# Substitutions in a nanobody against a bacterial ferritin-like protein

The target is a bacterial ferritin-like domain-containing protein: MLRPLPGSEPARVLGLLDAFQAAEWAGAEAIGRWIVACADVRLRGGLRVIRARDRRHAALAEARLRSLGGVPGARPSRDLAALCGVVADPGVSDRSKLALLLGRLPAGEDARLGELVRGAQGDAETQALLETIVDDERASLRWLRRMRDALEREGA

The starting nanobody, numbered sequentially along its chain: QVQLVESGGGLVRPGGSLRLSCAASGSTEDITSTGWYRQAPGKQRELVARIILGIGIEYADSVKGRFTISRDNAKNAVYLQMNSLKPEDTAVYYCNAKTYSSGGQTYWGQGTQVTVSS

All structures and effects here are computed, and none has been confirmed by experiment.

## 1. D30Y, Y100L and S101V

The binder's Asp30 (CDR1) forms a salt bridge with target Arg78. In CDR3, Tyr100 lies against target Ala82, Gly85, Val86 and Asp89, hydrogen-bonding to the last, while Ser101 grazes target Ala81.

So, this variant versus the parent sequence: it is predicted to bind far more weakly. No reliable complex emerges. Losing both the salt bridge and the hydrogen bond could explain that, though the substitutions can't be separated.

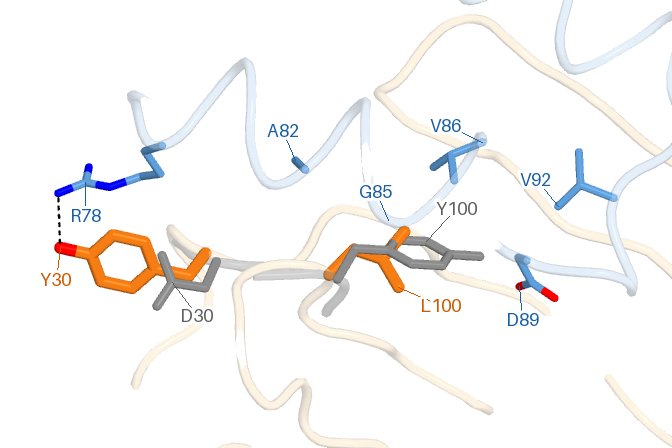
Y100L and D30Y near target Arg78, Val86 and Asp89, with old side chains gray, new ones orange and target residues blue. Throughout, dashed lines are the polar contacts of just the one model drawn; a bond that most other predictions lack is treated as absent in the text.

## 2. I52L, L53M, I57F and Y100F

In CDR2, Ile52 contacts target Val86, Val92 and Leu100, Leu53 contacts target Leu83, Val86 and Leu100, and Ile57 brushes target Ser96. The binder's Tyr100 still bonds to target Asp89.

Once these substitutions are made, the binder is expected to grip more loosely than the parent sequence. Leu52 loses target Val86, Met53 trades target Leu100 for Ala82 and Arg104, and Phe57 finds no lasting partner. Phe100, lacking the hydroxyl, keeps only target Ala82 and Gly85. Although binder Thr32 gains contact with Ala82, staying hydrophobic apparently isn't enough to preserve the fit.

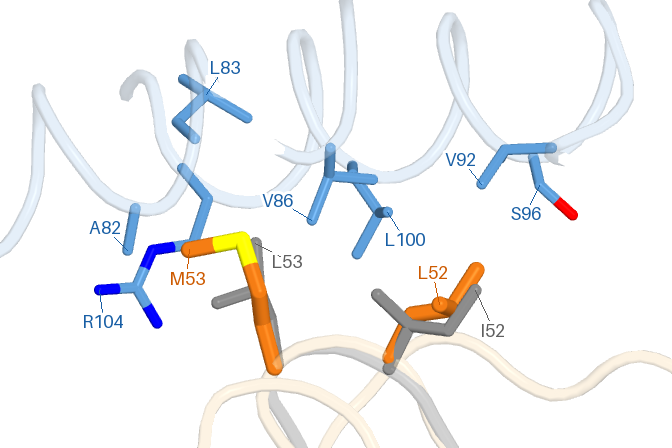
L53M and I52L near target Leu83, Val86, Val92 and Leu100.

## 3. Y100N

This time only the binder's Tyr100 changes, replacing the ring that covers target Ala82, Gly85 and Val86 and bonds to Asp89.

Predicted binding under Y100N is severely impaired, and the binder has no dependable placement. Asparagine can donate hydrogen bonds, but it is probably too short and polar to cover the helix and reach the aspartate as tyrosine does.

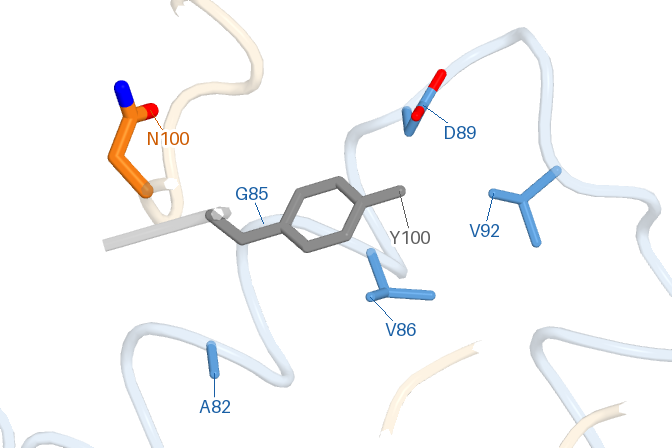
Y100N beside target Ala82, Gly85, Val86 and Asp89.

## 4. G56L

Gly56 in CDR2 has no side chain and only skims target Leu100.

Modelled binding after G56L is stronger, and this variant becomes the parent sequence. Leu56 rests against target Ser96 and Leu100, likely burying helix surface that glycine left open. The gain comes even though binder Glu58 loses its hydrogen bonds to target Ser93 and Ser96.

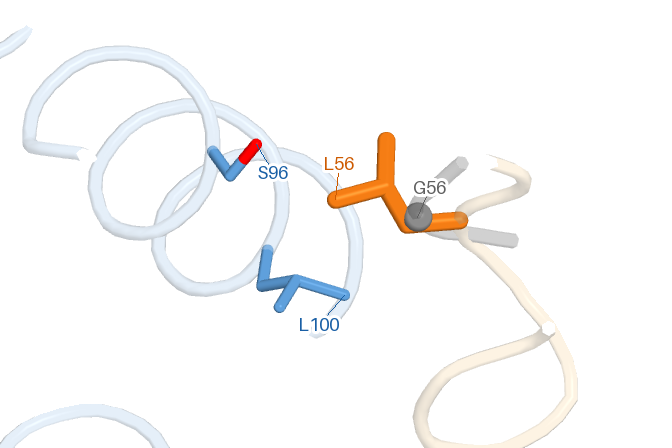
G56L beside target Ser96 and Leu100.

## 5. T32A, S33I, L56V and K98R

In CDR1, Thr32 lightly touches target Ala82 and Ser33 has no consistent partner. The binder's Leu56 sits against target Ser96 and Leu100, and Lys98 (CDR3) pairs with target Asp89.

This variant is predicted to engage the target more strongly than the parent sequence, so all four substitutions carry forward. Ile33 reaches target Val86, which Ala32 also grazes. Val56 adds target Ala99 to its contacts, and Arg98 keeps the salt bridge. Broader hydrophobic coverage is a plausible cause, but no single substitution can take the credit.

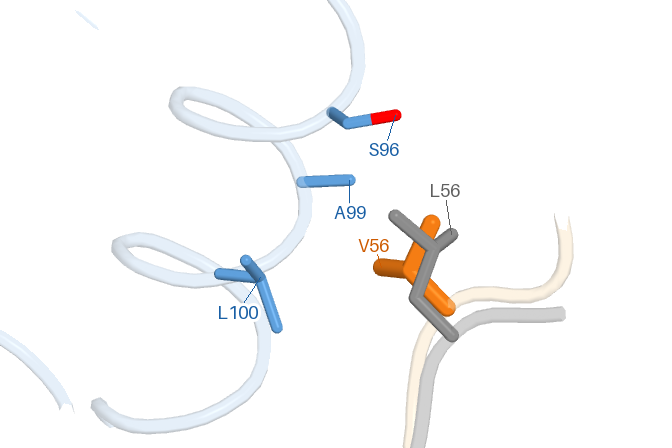
L56V beside target Ser96, Ala99 and Leu100.

## 6. E29S, S102H and G104P

Glu29 in CDR1 makes only glancing contact with target Arg78. Ser102 and Gly104 in CDR3 have no regular contact with the target.

Here's the takeaway: predicted binding improves, and all three substitutions join the parent sequence. Ser29 hydrogen-bonds to target Arg78, while His102 and Pro104 stay clear of the target. The new bond may help, or proline may stiffen CDR3, but neither is tested alone.

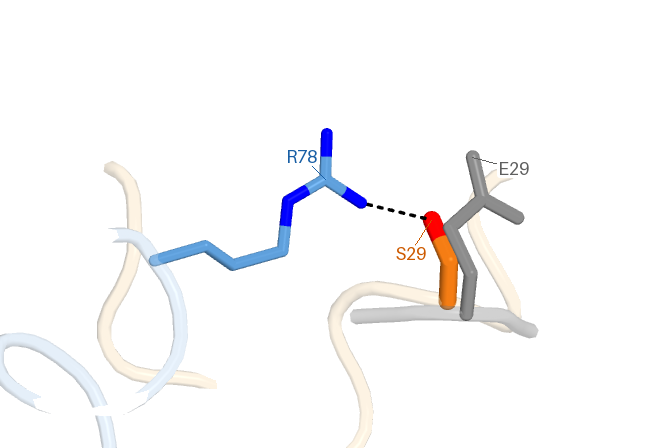
E29S beside target Arg78.

## 7. I55Q

The binder's Ile55, in CDR2, now leans on target Leu100 and the loop residue Arg104.

So, I55Q versus the parent sequence: they are predicted to bind about the same, and Ile55 stays. Gln55 gives up target Leu100 but keeps touching Arg104 and hydrogen-bonds to it. The polar gain seems to offset the hydrophobic loss.

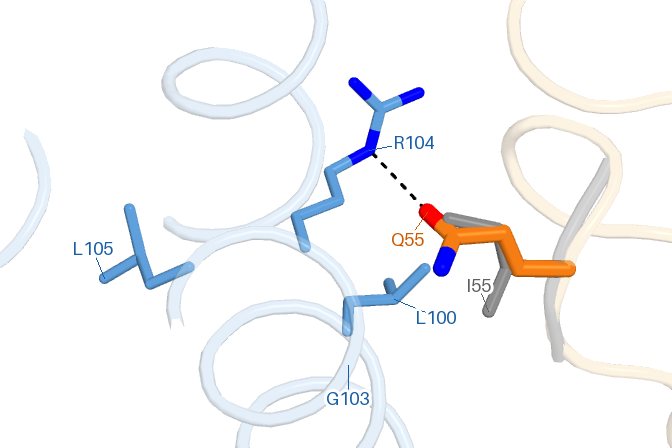
I55Q near target Leu100 and Arg104.

## 8. S29G, L53R and Y100P

The binder's Ser29 bonds to target Arg78, and Leu53 nestles among target Ala82, Leu83, Val86 and Leu100. Binder Tyr100 spans target Gly85, Val86 and Asp89.

With these substitutions, the binder is expected to grip far more loosely than the parent sequence. The prediction doesn't settle on a binding mode. Arginine would bring charge into a hydrophobic patch, and neither glycine nor proline can replace the lost side-chain hydrogen bonds, so several causes are possible.

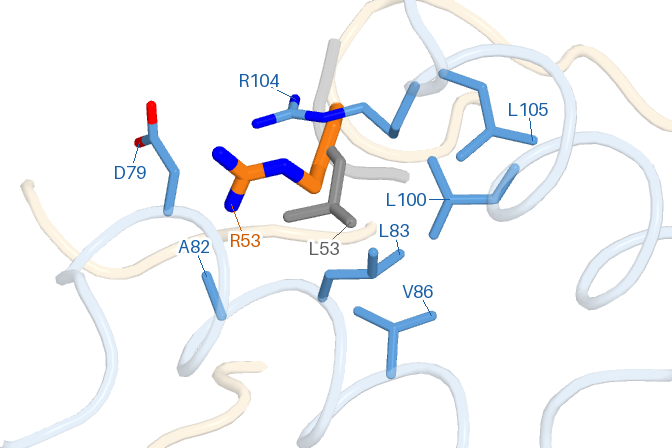
L53R near target Ala82, Leu83, Val86 and Leu100.

## 9. L53K, V56I, E58Q and Y100F

The binder's Leu53 occupies the hydrophobic patch, and Val56 covers target Ser96, Ala99 and Leu100. Glu58 (CDR2) again bonds to target Ser96 in the current parent, and Tyr100 to target Asp89.

Computed binding under this combination is badly impaired, with no trustworthy complex to inspect. Burying a lysine and removing the tyrosine hydroxyl are the likeliest costs. The milder V56I and E58Q can't be judged in that company.

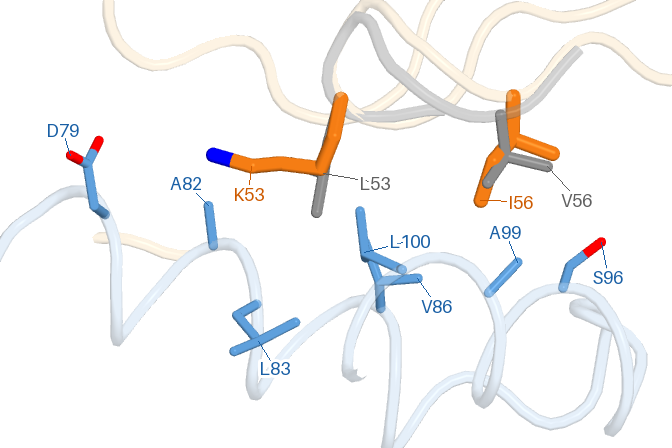
L53K and V56I near target Leu83, Val86, Ala99 and Leu100.

## 10. R50L

The binder's Arg50, in CDR2, hydrogen-bonds to the backbone of Gly91 in a target loop.

Predicted binding after R50L is essentially the same, and the parent keeps Arg50. Leu50 only brushes target Gly91, which suggests that the bond contributes little, perhaps because water can satisfy that backbone about as well.

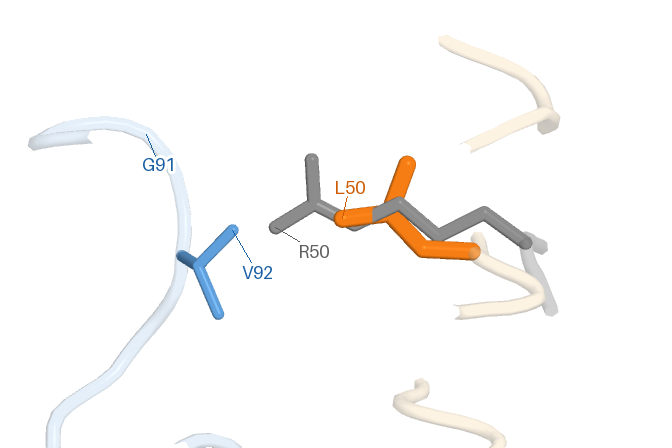
R50L beside target Gly91 and Val92.

## 11. S29G, L53P, V56Y and E58Q

The binder's Ser29 and Glu58 bond to target Arg78 and Ser96, respectively. Its Leu53 and Val56 both touch target Leu100.

This variant is predicted to engage the target far less strongly than the parent sequence, and its position on the target is uncertain. Proline may distort CDR2 and tyrosine may crowd the space valine fills, but there are no dependable contacts to confirm either idea.

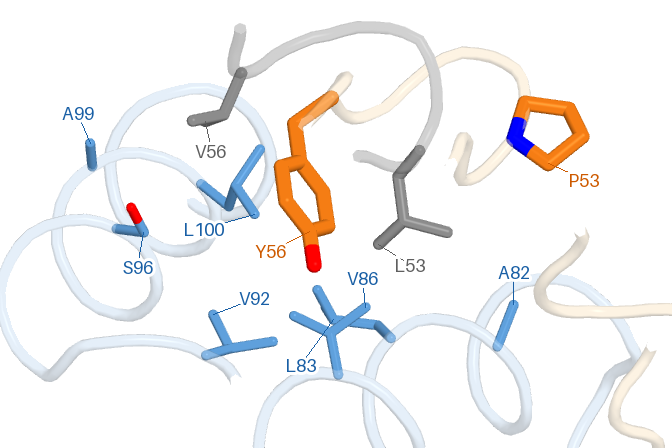
L53P and V56Y near target Val86, Ser96, Ala99 and Leu100.

## 12. E58D, R98K and Y100D

The binder's Glu58 bonds to target Ser96, while Arg98 and Tyr100 both hold target Asp89.

The takeaway here: modelled binding deteriorates sharply, leaving no convincing complex. Lys98 made the salt bridge in the starting design, so Y100D is the more likely problem. It removes the ring and would put a negative charge next to the target's aspartate.

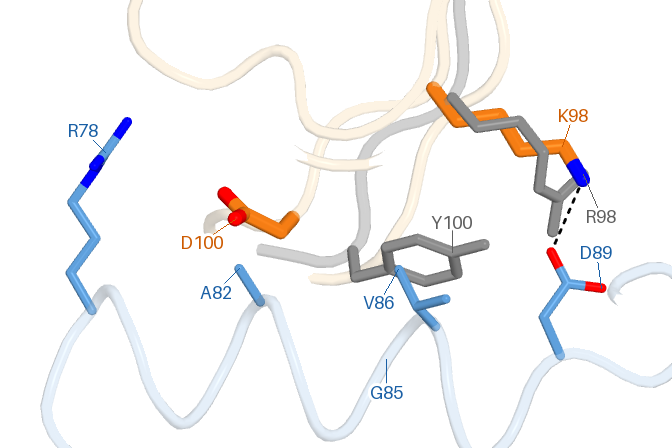
Y100D and R98K near target Gly85, Val86 and Asp89.

## 13. R50Q, E58D and Y100L

The binder's Arg50, Glu58 and Tyr100 hydrogen-bond to the target's Gly91 backbone, Ser96 and Asp89, respectively.

So, against the parent sequence, this variant is predicted to bind much more weakly. Gln50 keeps the backbone bond, Asp58 bonds to target Ser93 and Ser96, and binder Ile52 picks up target Val92. The new leucine still touches target Gly85, Val86 and Asp89 but cannot make the hydrogen bond.

Elsewhere, the binder's Ser29, Ile33 and Leu53 lose target Arg78, Val86 and Ala82, respectively. Tyrosine may help seat the whole binder, though the other substitutions could also shift it.

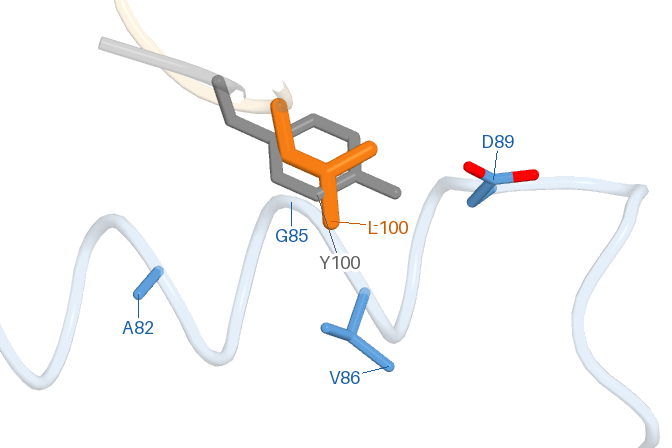
Y100L beside target Gly85, Val86 and Asp89.

## 14. L53Y, I55P and Y100R

The binder's Leu53 sits between target Leu83, Val86 and Leu100, with Ile55 against target Leu100 and Arg104. Binder Tyr100 bonds to target Asp89.

Once these are replaced, the expected grip is far looser than the parent sequence's, and no clear binding mode appears. Arginine could in principle pair with the aspartate, but it may cover the helix poorly. Extra bulk and a proline in CDR2 could also be responsible.

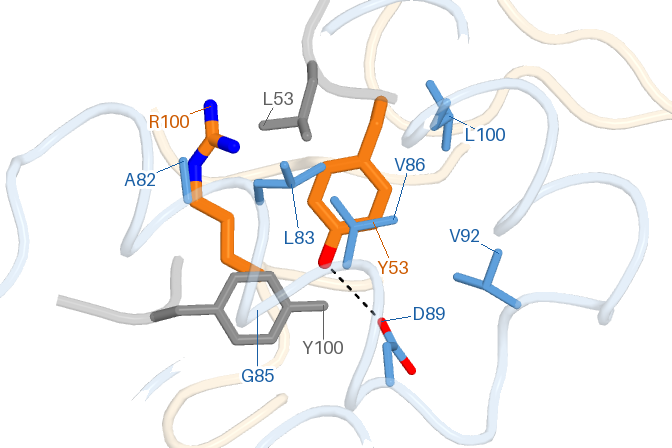
L53Y and Y100R near target Leu83, Val86, Asp89 and Leu100.

## 15. H102S

His102 in CDR3 makes no sustained contact with the target, and this substitution restores the original serine.

Predicted binding under H102S is preserved, and the parent keeps His102. Ser102 finds no partner either, so the histidine probably contributed little to the gain in variant 6.

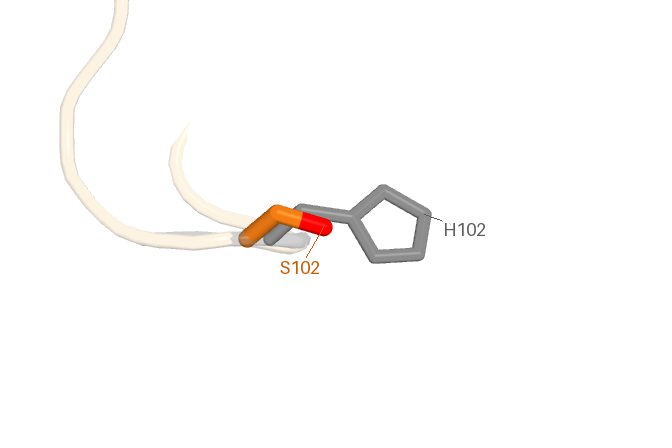
H102S, with no target residue close enough to be drawn.

## 16. V56S

The binder's Val56 lies against the target helix at Ser96, Ala99 and Leu100.

Computed binding after V56S is much weaker. Ser56 still touches target Ser96 and Leu100 and even hydrogen-bonds to Ser96, but it loses Ala99, and binder Leu53 loses target Ala82. Together with G56L, this suggests that nonpolar bulk matters more here than an added hydrogen bond.

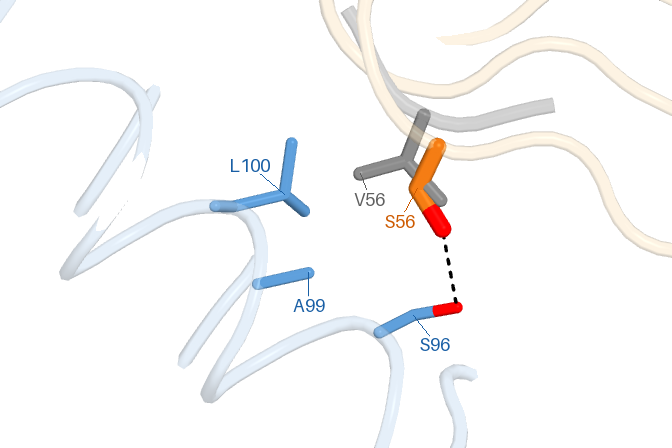
V56S beside target Ser96, Ala99 and Leu100.

## 17. L53E, I55L and R98Y

The binder's Leu53 contacts target Ala82, Leu83, Val86 and Leu100, and Ile55 contacts target Leu100 and Arg104. Arg98 forms the salt bridge with target Asp89.

This variant is predicted to engage the target much less strongly than the parent sequence. Glu53 forms a salt bridge with target Arg104 but leaves Leu83 and Val86. Leu55 adds target Gly103, Tyr98 only grazes target Asp89, and binder Ile52 loses target Leu100. The new ion pair apparently can't repay the lost packing and the broken bridge to Asp89.

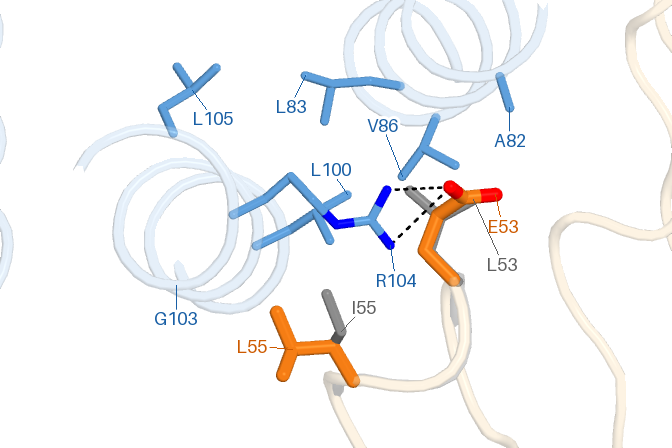
L53E and I55L near target Leu83, Val86, Leu100 and Arg104.

## What this target wants from a binder

The best design is variant 6, which carries E29S, T32A, S33I, G56V, K98R, S102H and G104P. It has a confidently modelled interface and is predicted to bind far better than the starting nanobody.

Its sequence: QVQLVESGGGLVRPGGSLRLSCAASGSTSDIAITGWYRQAPGKQRELVARIILGIVIEYADSVKGRFTISRDNAKNAVYLQMNSLKPEDTAVYYCNARTYSHGPQTYWGQGTQVTVSS

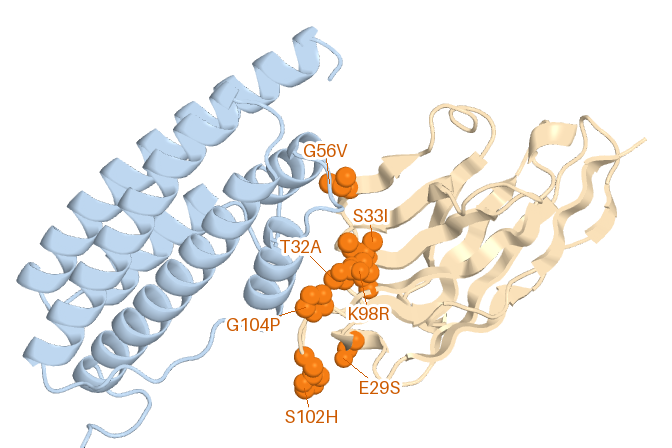
The final complex, with the target pale blue, the binder pale orange and side chains that differ from the start as orange spheres.

The predictions favor aliphatic side chains over the target's helical patch of Ala82, Leu83, Val86, Ala99 and Leu100, supplied by the binder's Ile33, Ile52, Leu53 and Val56. The evidence is clearest at binder position 56, where leucine beats glycine and valine far outperforms serine. Every variant replacing Leu53 fares worse, though always with other substitutions present.

At target Asp89, they favor tyrosine at binder position 100, offering both a ring and a hydroxyl, alongside a positive side chain at 98. The binder's Ser29 and Glu58 add hydrogen bonds to target Arg78 and Ser96, although their individual value is untested. Binder positions 50, 55 and 102 tolerate the single substitutions tried.

The predictions argue against replacing the binder's Tyr100, making position 56 small and polar, or putting charge or proline at position 53. New polar contacts don't appear to make up for uncovering the target's hydrophobic patch.